# Designing a nanobody against a Bacillota NYN domain-containing protein

Target sequence: MNKPKMIVLADIAALKVSCVGFQQIIKNLETKFDVVSCKFYGYVAKRNRDYNEYIAANGFETSLPSASRRRNKLDSRQVIDSADVAAVGKIDAVGLIVGEGDILPVVNMFSSKGIDTYDININEGKYTYAYTGFIAVPISALREGYAAPPTRKSQTSVAPKKAPKPVVQPVKKPENPYVAEAKKILDASDLMNKYRR

Starting nanobody: EVQLVESGGGLVQPGGSLRLSCVGSGRTLSGYAIGWYRQAPGQEPEFLARIILKDYTNYADSVKGRFTISRDLAKSTVYLQMDYLKPEDTAVYYCNAKPYYDFDSAWGQGTQVTVSS

A model of the two together, with the target as the first chain:
Amino acid sequence: MNKPKMIVLADIAALKVSCVGFQQIIKNLETKFDVVSCKFYGYVAKRNRDYNEYIAANGFETSLPSASRRRNKLDSRQVIDSADVAAVGKIDAVGLIVGEGDILPVVNMFSSKGIDTYDININEGKYTYAYTGFIAVPISALREGYAAPPTRKSQTSVAPKKAPKPVVQPVKKPENPYVAEAKKILDASDLMNKYRR
Amino acid sequence: EVQLVESGGGLVQPGGSLRLSCVGSGRTLSGYAIGWYRQAPGQEPEFLARIILKDYTNYADSVKGRFTISRDLAKSTVYLQMDYLKPEDTAVYYCNAKPYYDFDSAWGQGTQVTVSS
């Protein structure tokens, strides 16, 4: 059984996660997803030296911060790339680390195509409610000297205050019958499998 | 762990309506993104609709305007109202629950919908 395929689009100027911290996030994601690619926004080789070998070794794409960008706002290159990713249609999920701004059109675009969306951040934000899920980043994953953002982002109380705690940790993930059926159909047509999750 | 059971499928004439139910057991569905999917023989699985926090919904373009997702959290049930059904809607329909703070999904076993005169 193949894990659902995920791409991660990460604005590391918006969330100042260390490379070690980022790799821990990816390791956690890989318990459930096949993370097939990462792209980094707000990457500057002199400022993000800890990422340099990791990016080169994996051939990950990068994007410089916009010169007009202020206070970790949403990166327009990330928005444009998100549209390209959604148009290819080869992934089941997207992990997003984004700056401040109206991400809702991007989330809705992925969702309308059946692509699951995961908000990856220290705290839930104004638009987190529209994502499929939220992945909390621990403070230990941040670069040294980074001050944690305020927990009082402009988001008011979201409907499920009773977010489920980390639930039962299954020892082994059972095969999803929907995924198994999709594989059978795709194998019969000699095409690559495509899962919806 | 949540378990899901779909019901409400059956045989219906073209132009008819059906309401599918997805009942969750084990826990309330309030912490889950609930989606409906379908798979016809010889075709890829297809996303139809999703309901998330604050009853935020998304629909695939192919069913927008004909299908409506809703839920009753007190009954741990998510519904898919399907109107103006066509023979092309014939498929096995599945619901899916994804926990908001985790990424393990739970799937129902499916319910058959057949649209034929």

The site includes target helix residues N28 to K32, N108 to S112 and T128 to A130, with strand residues D116, Y118 and F134 and loop residue E124. The nanobody meets it mainly through CDR2 and CDR3.

All structures and outcomes are computed, not measured, and real binding may differ. Numbering is sequential along each chain, and residues are the nanobody's unless marked as the target's.

## 1. Positions 28 and 101

Problem: CDR1's T28 has no steady contact, while CDR3's Y101 hydrogen-bonds to target E124 and touches target F134. What follows from T to S at position 28 and Y to R at 101?

Solution: The ranking hardly moves, so the start remains the working design. R101 salt-bridges target E124 and still touches target F134, apparently an even trade.

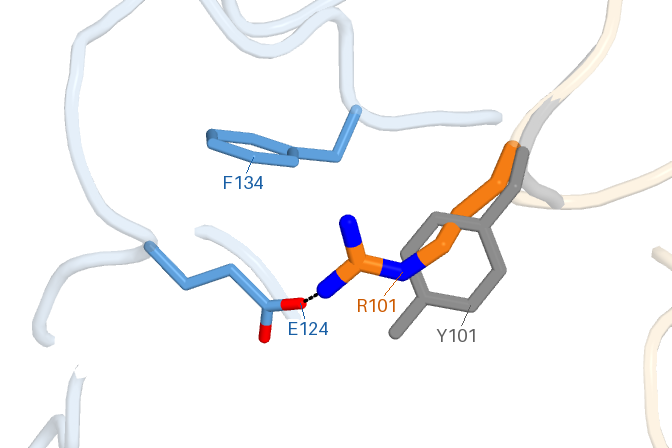
Y to R at 101, with the old side chain gray, the new orange, and target E124 and F134 blue. Only one of the repeated predictions is pictured each time, with dashes for its possible hydrogen bonds; the text follows the consensus of the predictions, so the two can differ.

## 2. Positions 56 and 100

Problem: CDR2's Y56 hydrogen-bonds to target N108, and CDR3's Y100 lies against target T128, T132, G133 and F134. What about Y to M at position 56 and Y to D at 100?

Solution: The mutant ranks far lower and is dropped. It has no reliable pose, perhaps because both packing rings are gone.

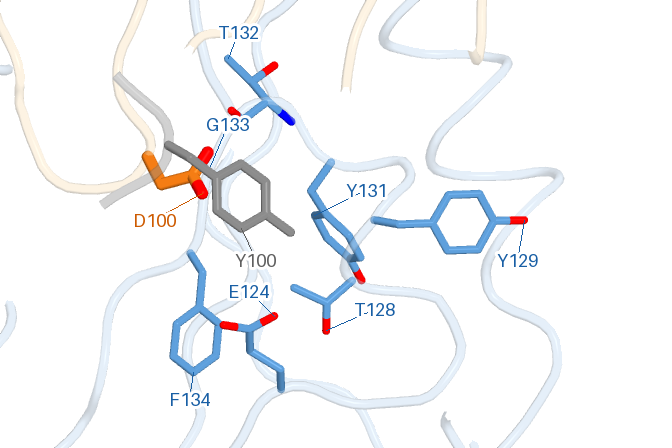
Y to D at 100, with target T128 and F134.

## 3. Positions 100 and 104

Problem: Y100 pairs backbones with target F134, and CDR3's D104 salt-bridges target K32. How do Y to W at position 100 and D to I at 104 fare?

Solution: They are predicted to weaken binding greatly and are discarded. Placement is uncertain; added bulk or lost charge could be responsible.

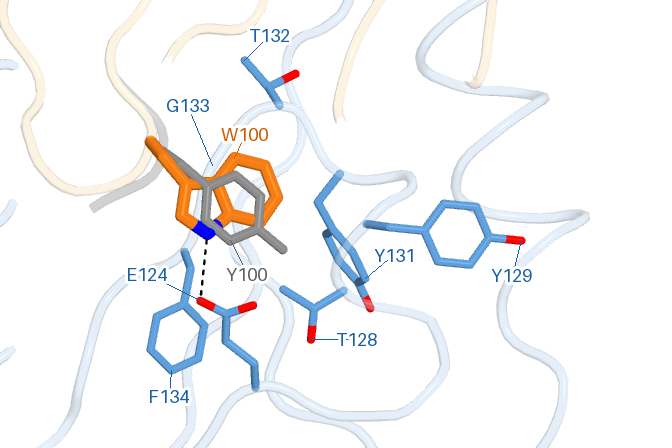
Y to W at 100, with target T128 and F134.

## 4. Positions 52 and 103

Problem: CDR2's I52 touches target A130, and CDR3's F103 meets target N28, K32, F33, Y118 and I135. What comes of I to L at position 52 and F to I at 103?

Solution: The mutant ranks higher and becomes the working design. L52 adds target Y131, I103 exchanges target N28 for L29, and R50 gains a hydrogen bond to target S111's backbone. The reshaped hydrophobic side chains may seat the loops better.

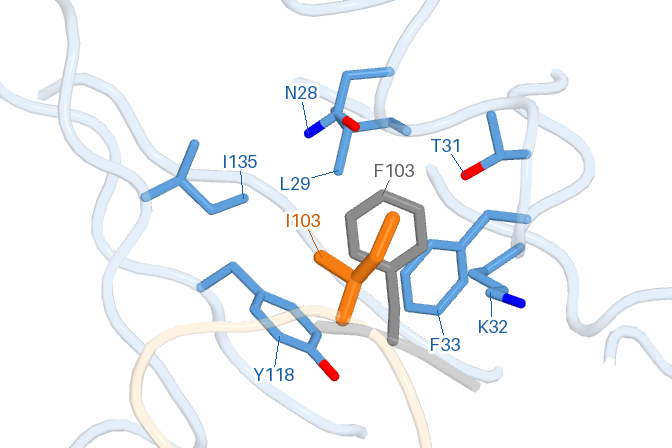
F to I at 103, with target L29, K32 and F33.

## 5. Positions 52 and 54

Problem: In CDR2, L52 touches target A130 and Y131, and K54 target Y129. What about L to P at position 52 and K to Y at 54?

Solution: The pair ranks far lower and is dropped. No dependable pose emerges; proline may distort the loop.

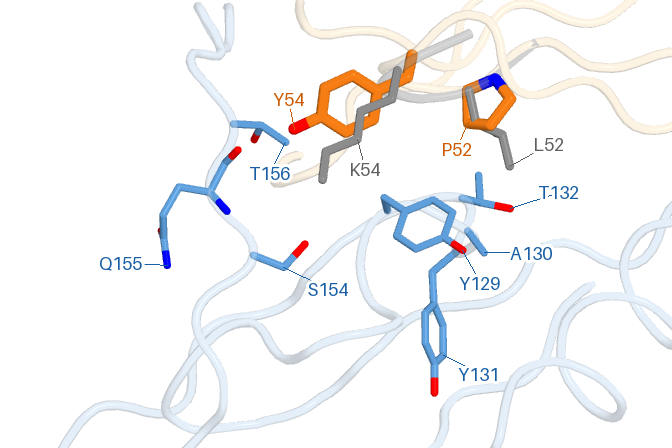
L to P at 52 and K to Y at 54, with target Y129 and A130.

## 6. Positions 58, 100, 103 and 104

Problem: CDR2's N58 touches target S111, Y100 target F134, and both I103 and D104 target K32. What follows from N to L at position 58, Y to T at 100, I to L at 103 and D to R at 104?

Solution: Predicted binding diminishes sharply, and none is kept. The pose is unresolved, possibly because a ring is lost and arginine repels target K32.

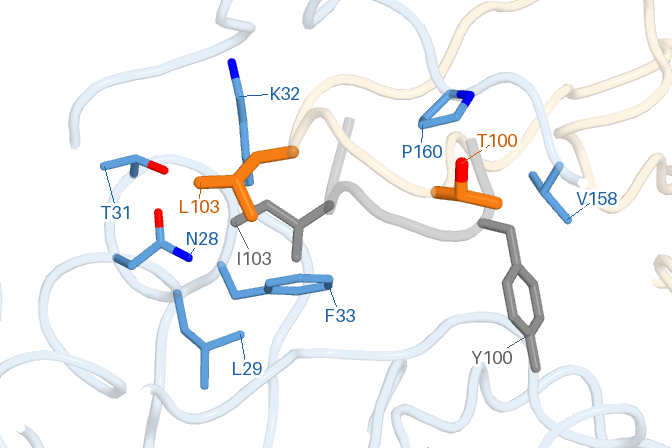
Y to T at 100 and I to L at 103, with target K32 and F33.

## 7. Positions 101 and 104

Problem: Y101 hydrogen-bonds to target E124, and D104 pairs with target K32. How do Y to F at position 101 and D to S at 104 fare?

Solution: The mutant ranks lower and is set aside. F101 keeps the packing without the hydrogen bond, and S104 only grazes target K32. Either polar loss could matter.

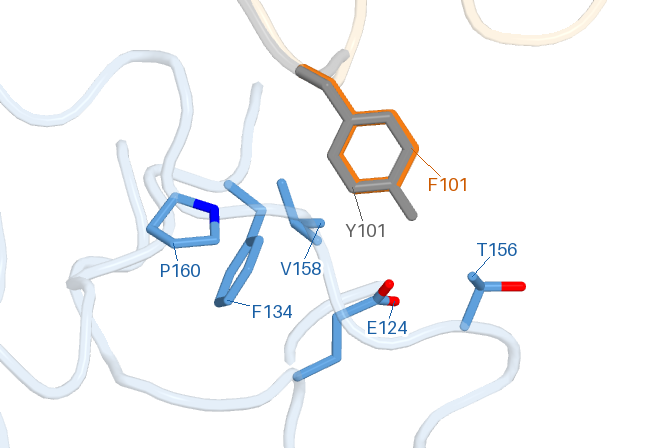
Y to F at 101, with target E124 and F134.

## 8. Positions 100 and 102

Problem: Y100 hydrogen-bonds to target T128's backbone, while D102 brushes target Y118. What about Y to F at position 100 and D to G at 102?

Solution: They are predicted to boost binding and are carried forward. F100 loses that bond but keeps most packing and the backbone pairing with target F134. The hydroxyl seems dispensable, and glycine may ease the loop's turn.

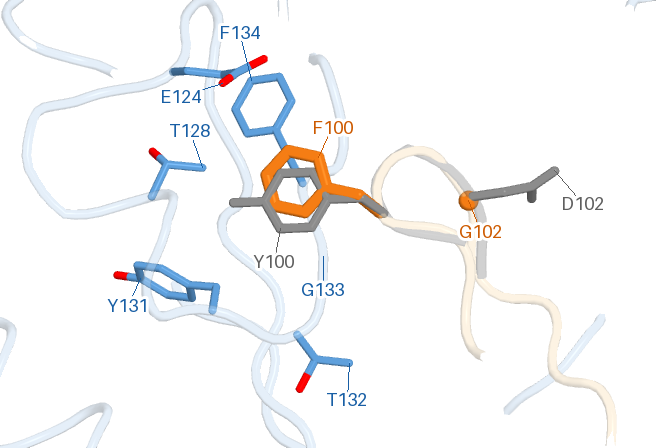
Y to F at 100 and D to G at 102, with target T128 and F134.

## 9. Positions 28 and 54

Problem: T28 lacks a steady partner, and K54 rests on target Y129. What comes of T to S at position 28 and K to Q at 54?

Solution: The mutant ranks about level and is not adopted. Q54 hydrogen-bonds to the backbone of target S157 and A159, perhaps just offsetting its lost contact.

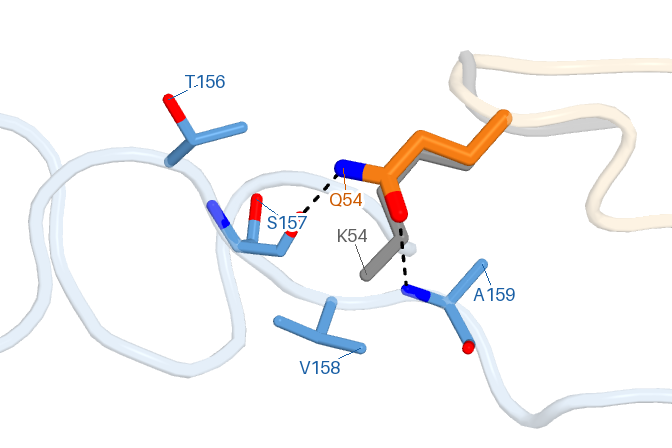
K to Q at 54, with target S157, V158 and A159.

## 10. Positions 31, 53, 54 and 103

Problem: CDR1's G31 has no steady contact, L53 grazes target Y129, K54 rests on it, and I103 meets target L29, K32, F33, Y118 and I135. What about G to K at position 31, L to I at 53, K to Q at 54 and I to L at 103?

Solution: This mutant ranks higher and becomes the working design. Q54 again bonds to target S157 and A159, L103 settles on target N28, L29 and K32, and K31 and I53 make no lasting contact. Leucine may suit the helix, but no substitution is isolated.

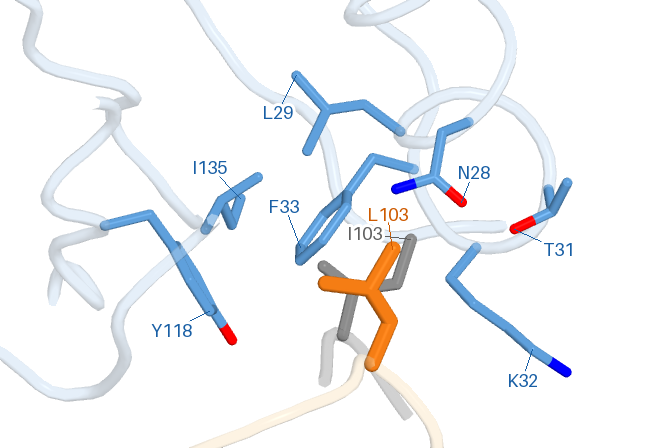
I to L at 103, with target N28, L29 and K32.

## 11. Positions 50 and 101

Problem: CDR2's R50 salt-bridges target D116, and Y101 hydrogen-bonds to target E124. How do R to S at position 50 and Y to N at 101 fare?

Solution: They rank far lower and are discarded. The pose is uncertain; shorter side chains probably cannot reach these acidic partners.

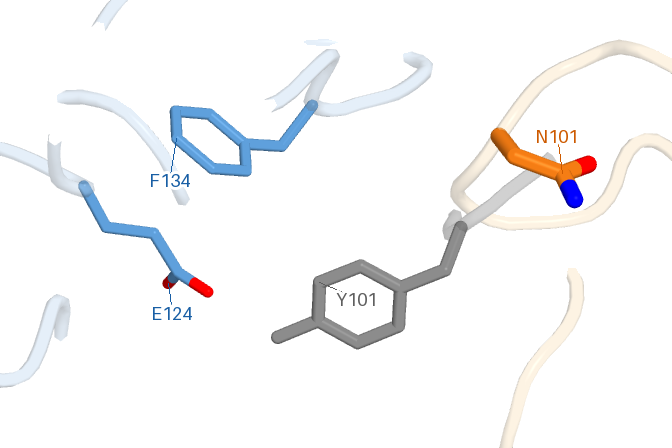
Y to N at 101, with target E124 and F134.

## 12. Positions 100 and 103

Problem: F100 covers target T128, G133 and F134, and L103 target N28, L29 and K32. What follows from F to Q at position 100 and L to Q at 103?

Solution: Predicted binding weakens greatly, and neither stays. Q100 only skims its patch, and Q103 retains just target K32, suggesting that polar amides replace hydrophobic packing poorly.

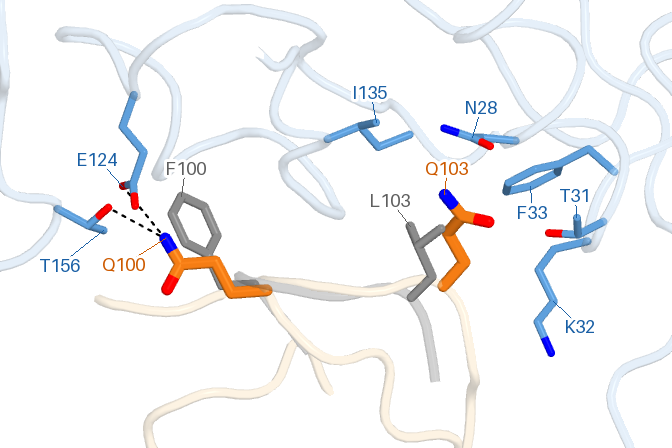
F to Q at 100 and L to Q at 103, with target K32 and E124.

## 13. Positions 52, 56, 99 and 103

Problem: L52 and Y56 touch target A130, CDR3's P99 grazes target T132, and L103 meets target N28, L29 and K32. What about L to F at position 52, Y to W at 56, P to S at 99 and L to W at 103?

Solution: The mutant ranks lower and is dropped. F52 adds target Y131 and T132, and W103 reaches target F33 and I135, but hydrogen bonds from R50 to target S111 and Q54 to target S157 vanish. Larger rings may displace the loops.

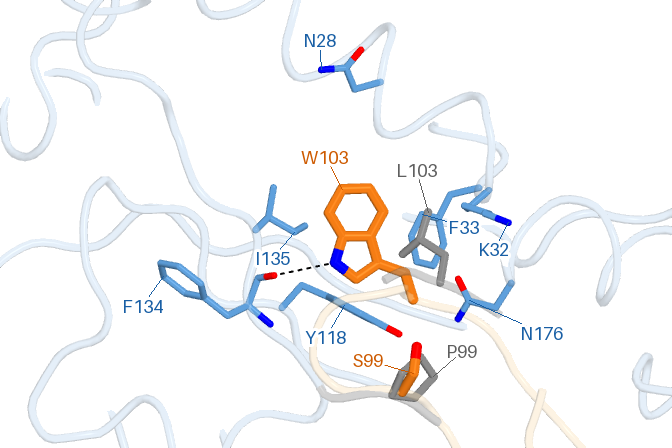
L to W at 103 and P to S at 99, with target F33, F134 and I135.

## 14. Positions 50, 98, 101 and 103

Problem: R50 and CDR3's K98 salt-bridge target D116, Y101 bonds to target E124, and L103 touches target L29. What comes of R to F at position 50, K to G at 98, Y to L at 101 and L to E at 103?

Solution: The set is predicted to diminish binding severely and is discarded. No trustworthy pose results, plausibly because target D116 loses its positive partners.

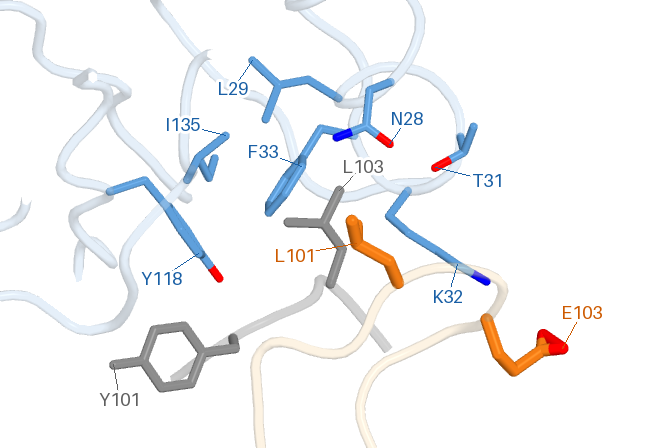
Y to L at 101 and L to E at 103, with target L29 and K32.

## 15. Positions 58 and 103

Problem: N58 touches target S111, and L103 target N28, L29 and K32. How do N to D at position 58 and L to H at 103 fare?

Solution: They rank far lower and are not kept. Placement is unreliable; both sites may tolerate added polarity poorly.

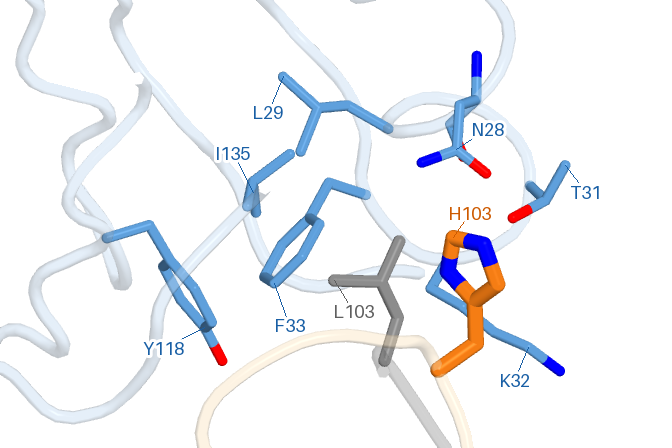
L to H at 103, with target N28, L29 and K32.

## 16. Positions 59 and 101

Problem: CDR2's Y59 brushes target S112, and Y101 bonds to target E124. What about Y to K at position 59 and Y to D at 101?

Solution: Predicted binding weakens, and the working design stands. D101 sits near target E124, where like charges probably repel, and Q54 loses its hydrogen bonds to the target.

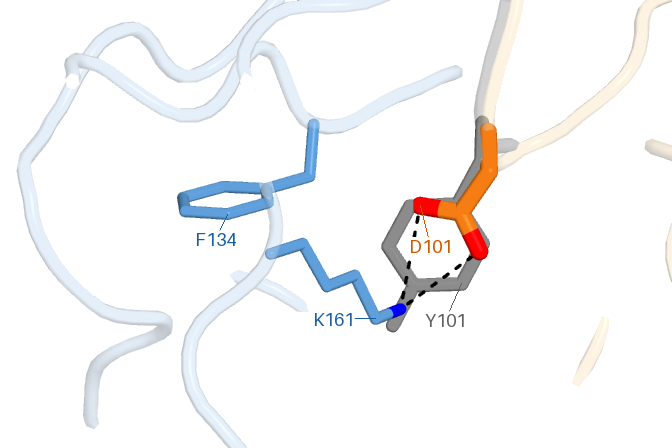
Y to D at 101, with target F134 and K161.

## 17. Positions 52 and 103

Problem: L52 rests on target A130, and L103 on the helix around target L29. What follows from L to D at position 52 and L to H at 103?

Solution: The mutant ranks far lower and is dropped. Its pose is unresolved, perhaps because hydrophobic contacts turn polar.

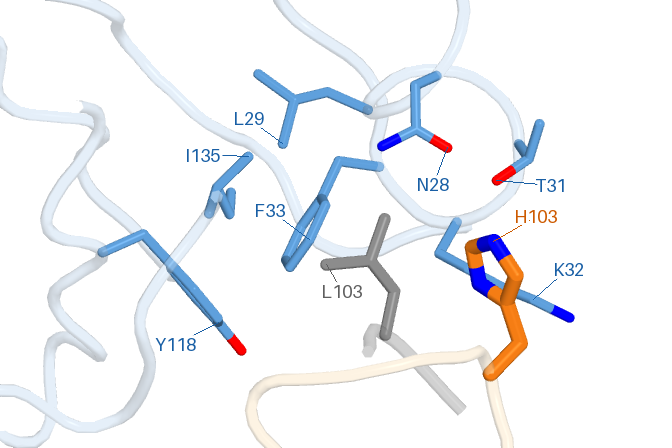
L to H at 103, with target L29, K32 and F33.

## What the target wants

The best design is mutant 10, which also carries the substitutions of mutants 4 and 8. It ranks far higher than the start, with a confidently predicted interface.

Final sequence: EVQLVESGGGLVQPGGSLRLSCVGSGRTLSKYAIGWYRQAPGQEPEFLARILIQDYTNYADSVKGRFTISRDLAKSTVYLQMDYLKPEDTAVYYCNAKPFYGLDSAWGQGTQVTVSS

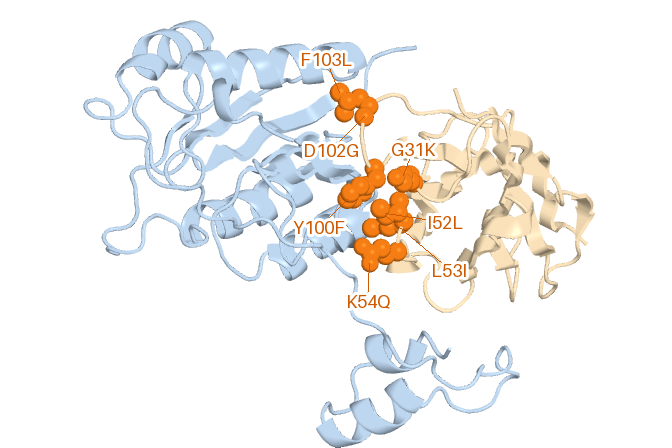
The final complex, with the target pale blue, the nanobody pale orange and side chains changed from the start as orange spheres.

The predictions favor complementary charges: R50 and K98 against target D116, and D104 against target K32. At 101 they favor a hydrogen-bond donor that reaches target E124, either tyrosine or arginine.

For packing, they favor phenylalanine at 100 against target F134, and medium aliphatic side chains at 52 and 103, against target A130 and L29 respectively. Framework F47 and CDR2's Q54, Y56 and N58 complete the interface.

They disfavor polar replacements at 52, 100 and 103, an acid at 101, lost salt bridges and several enlarged side chains at once. Every mutant combines substitutions, so these single-position preferences remain inferences.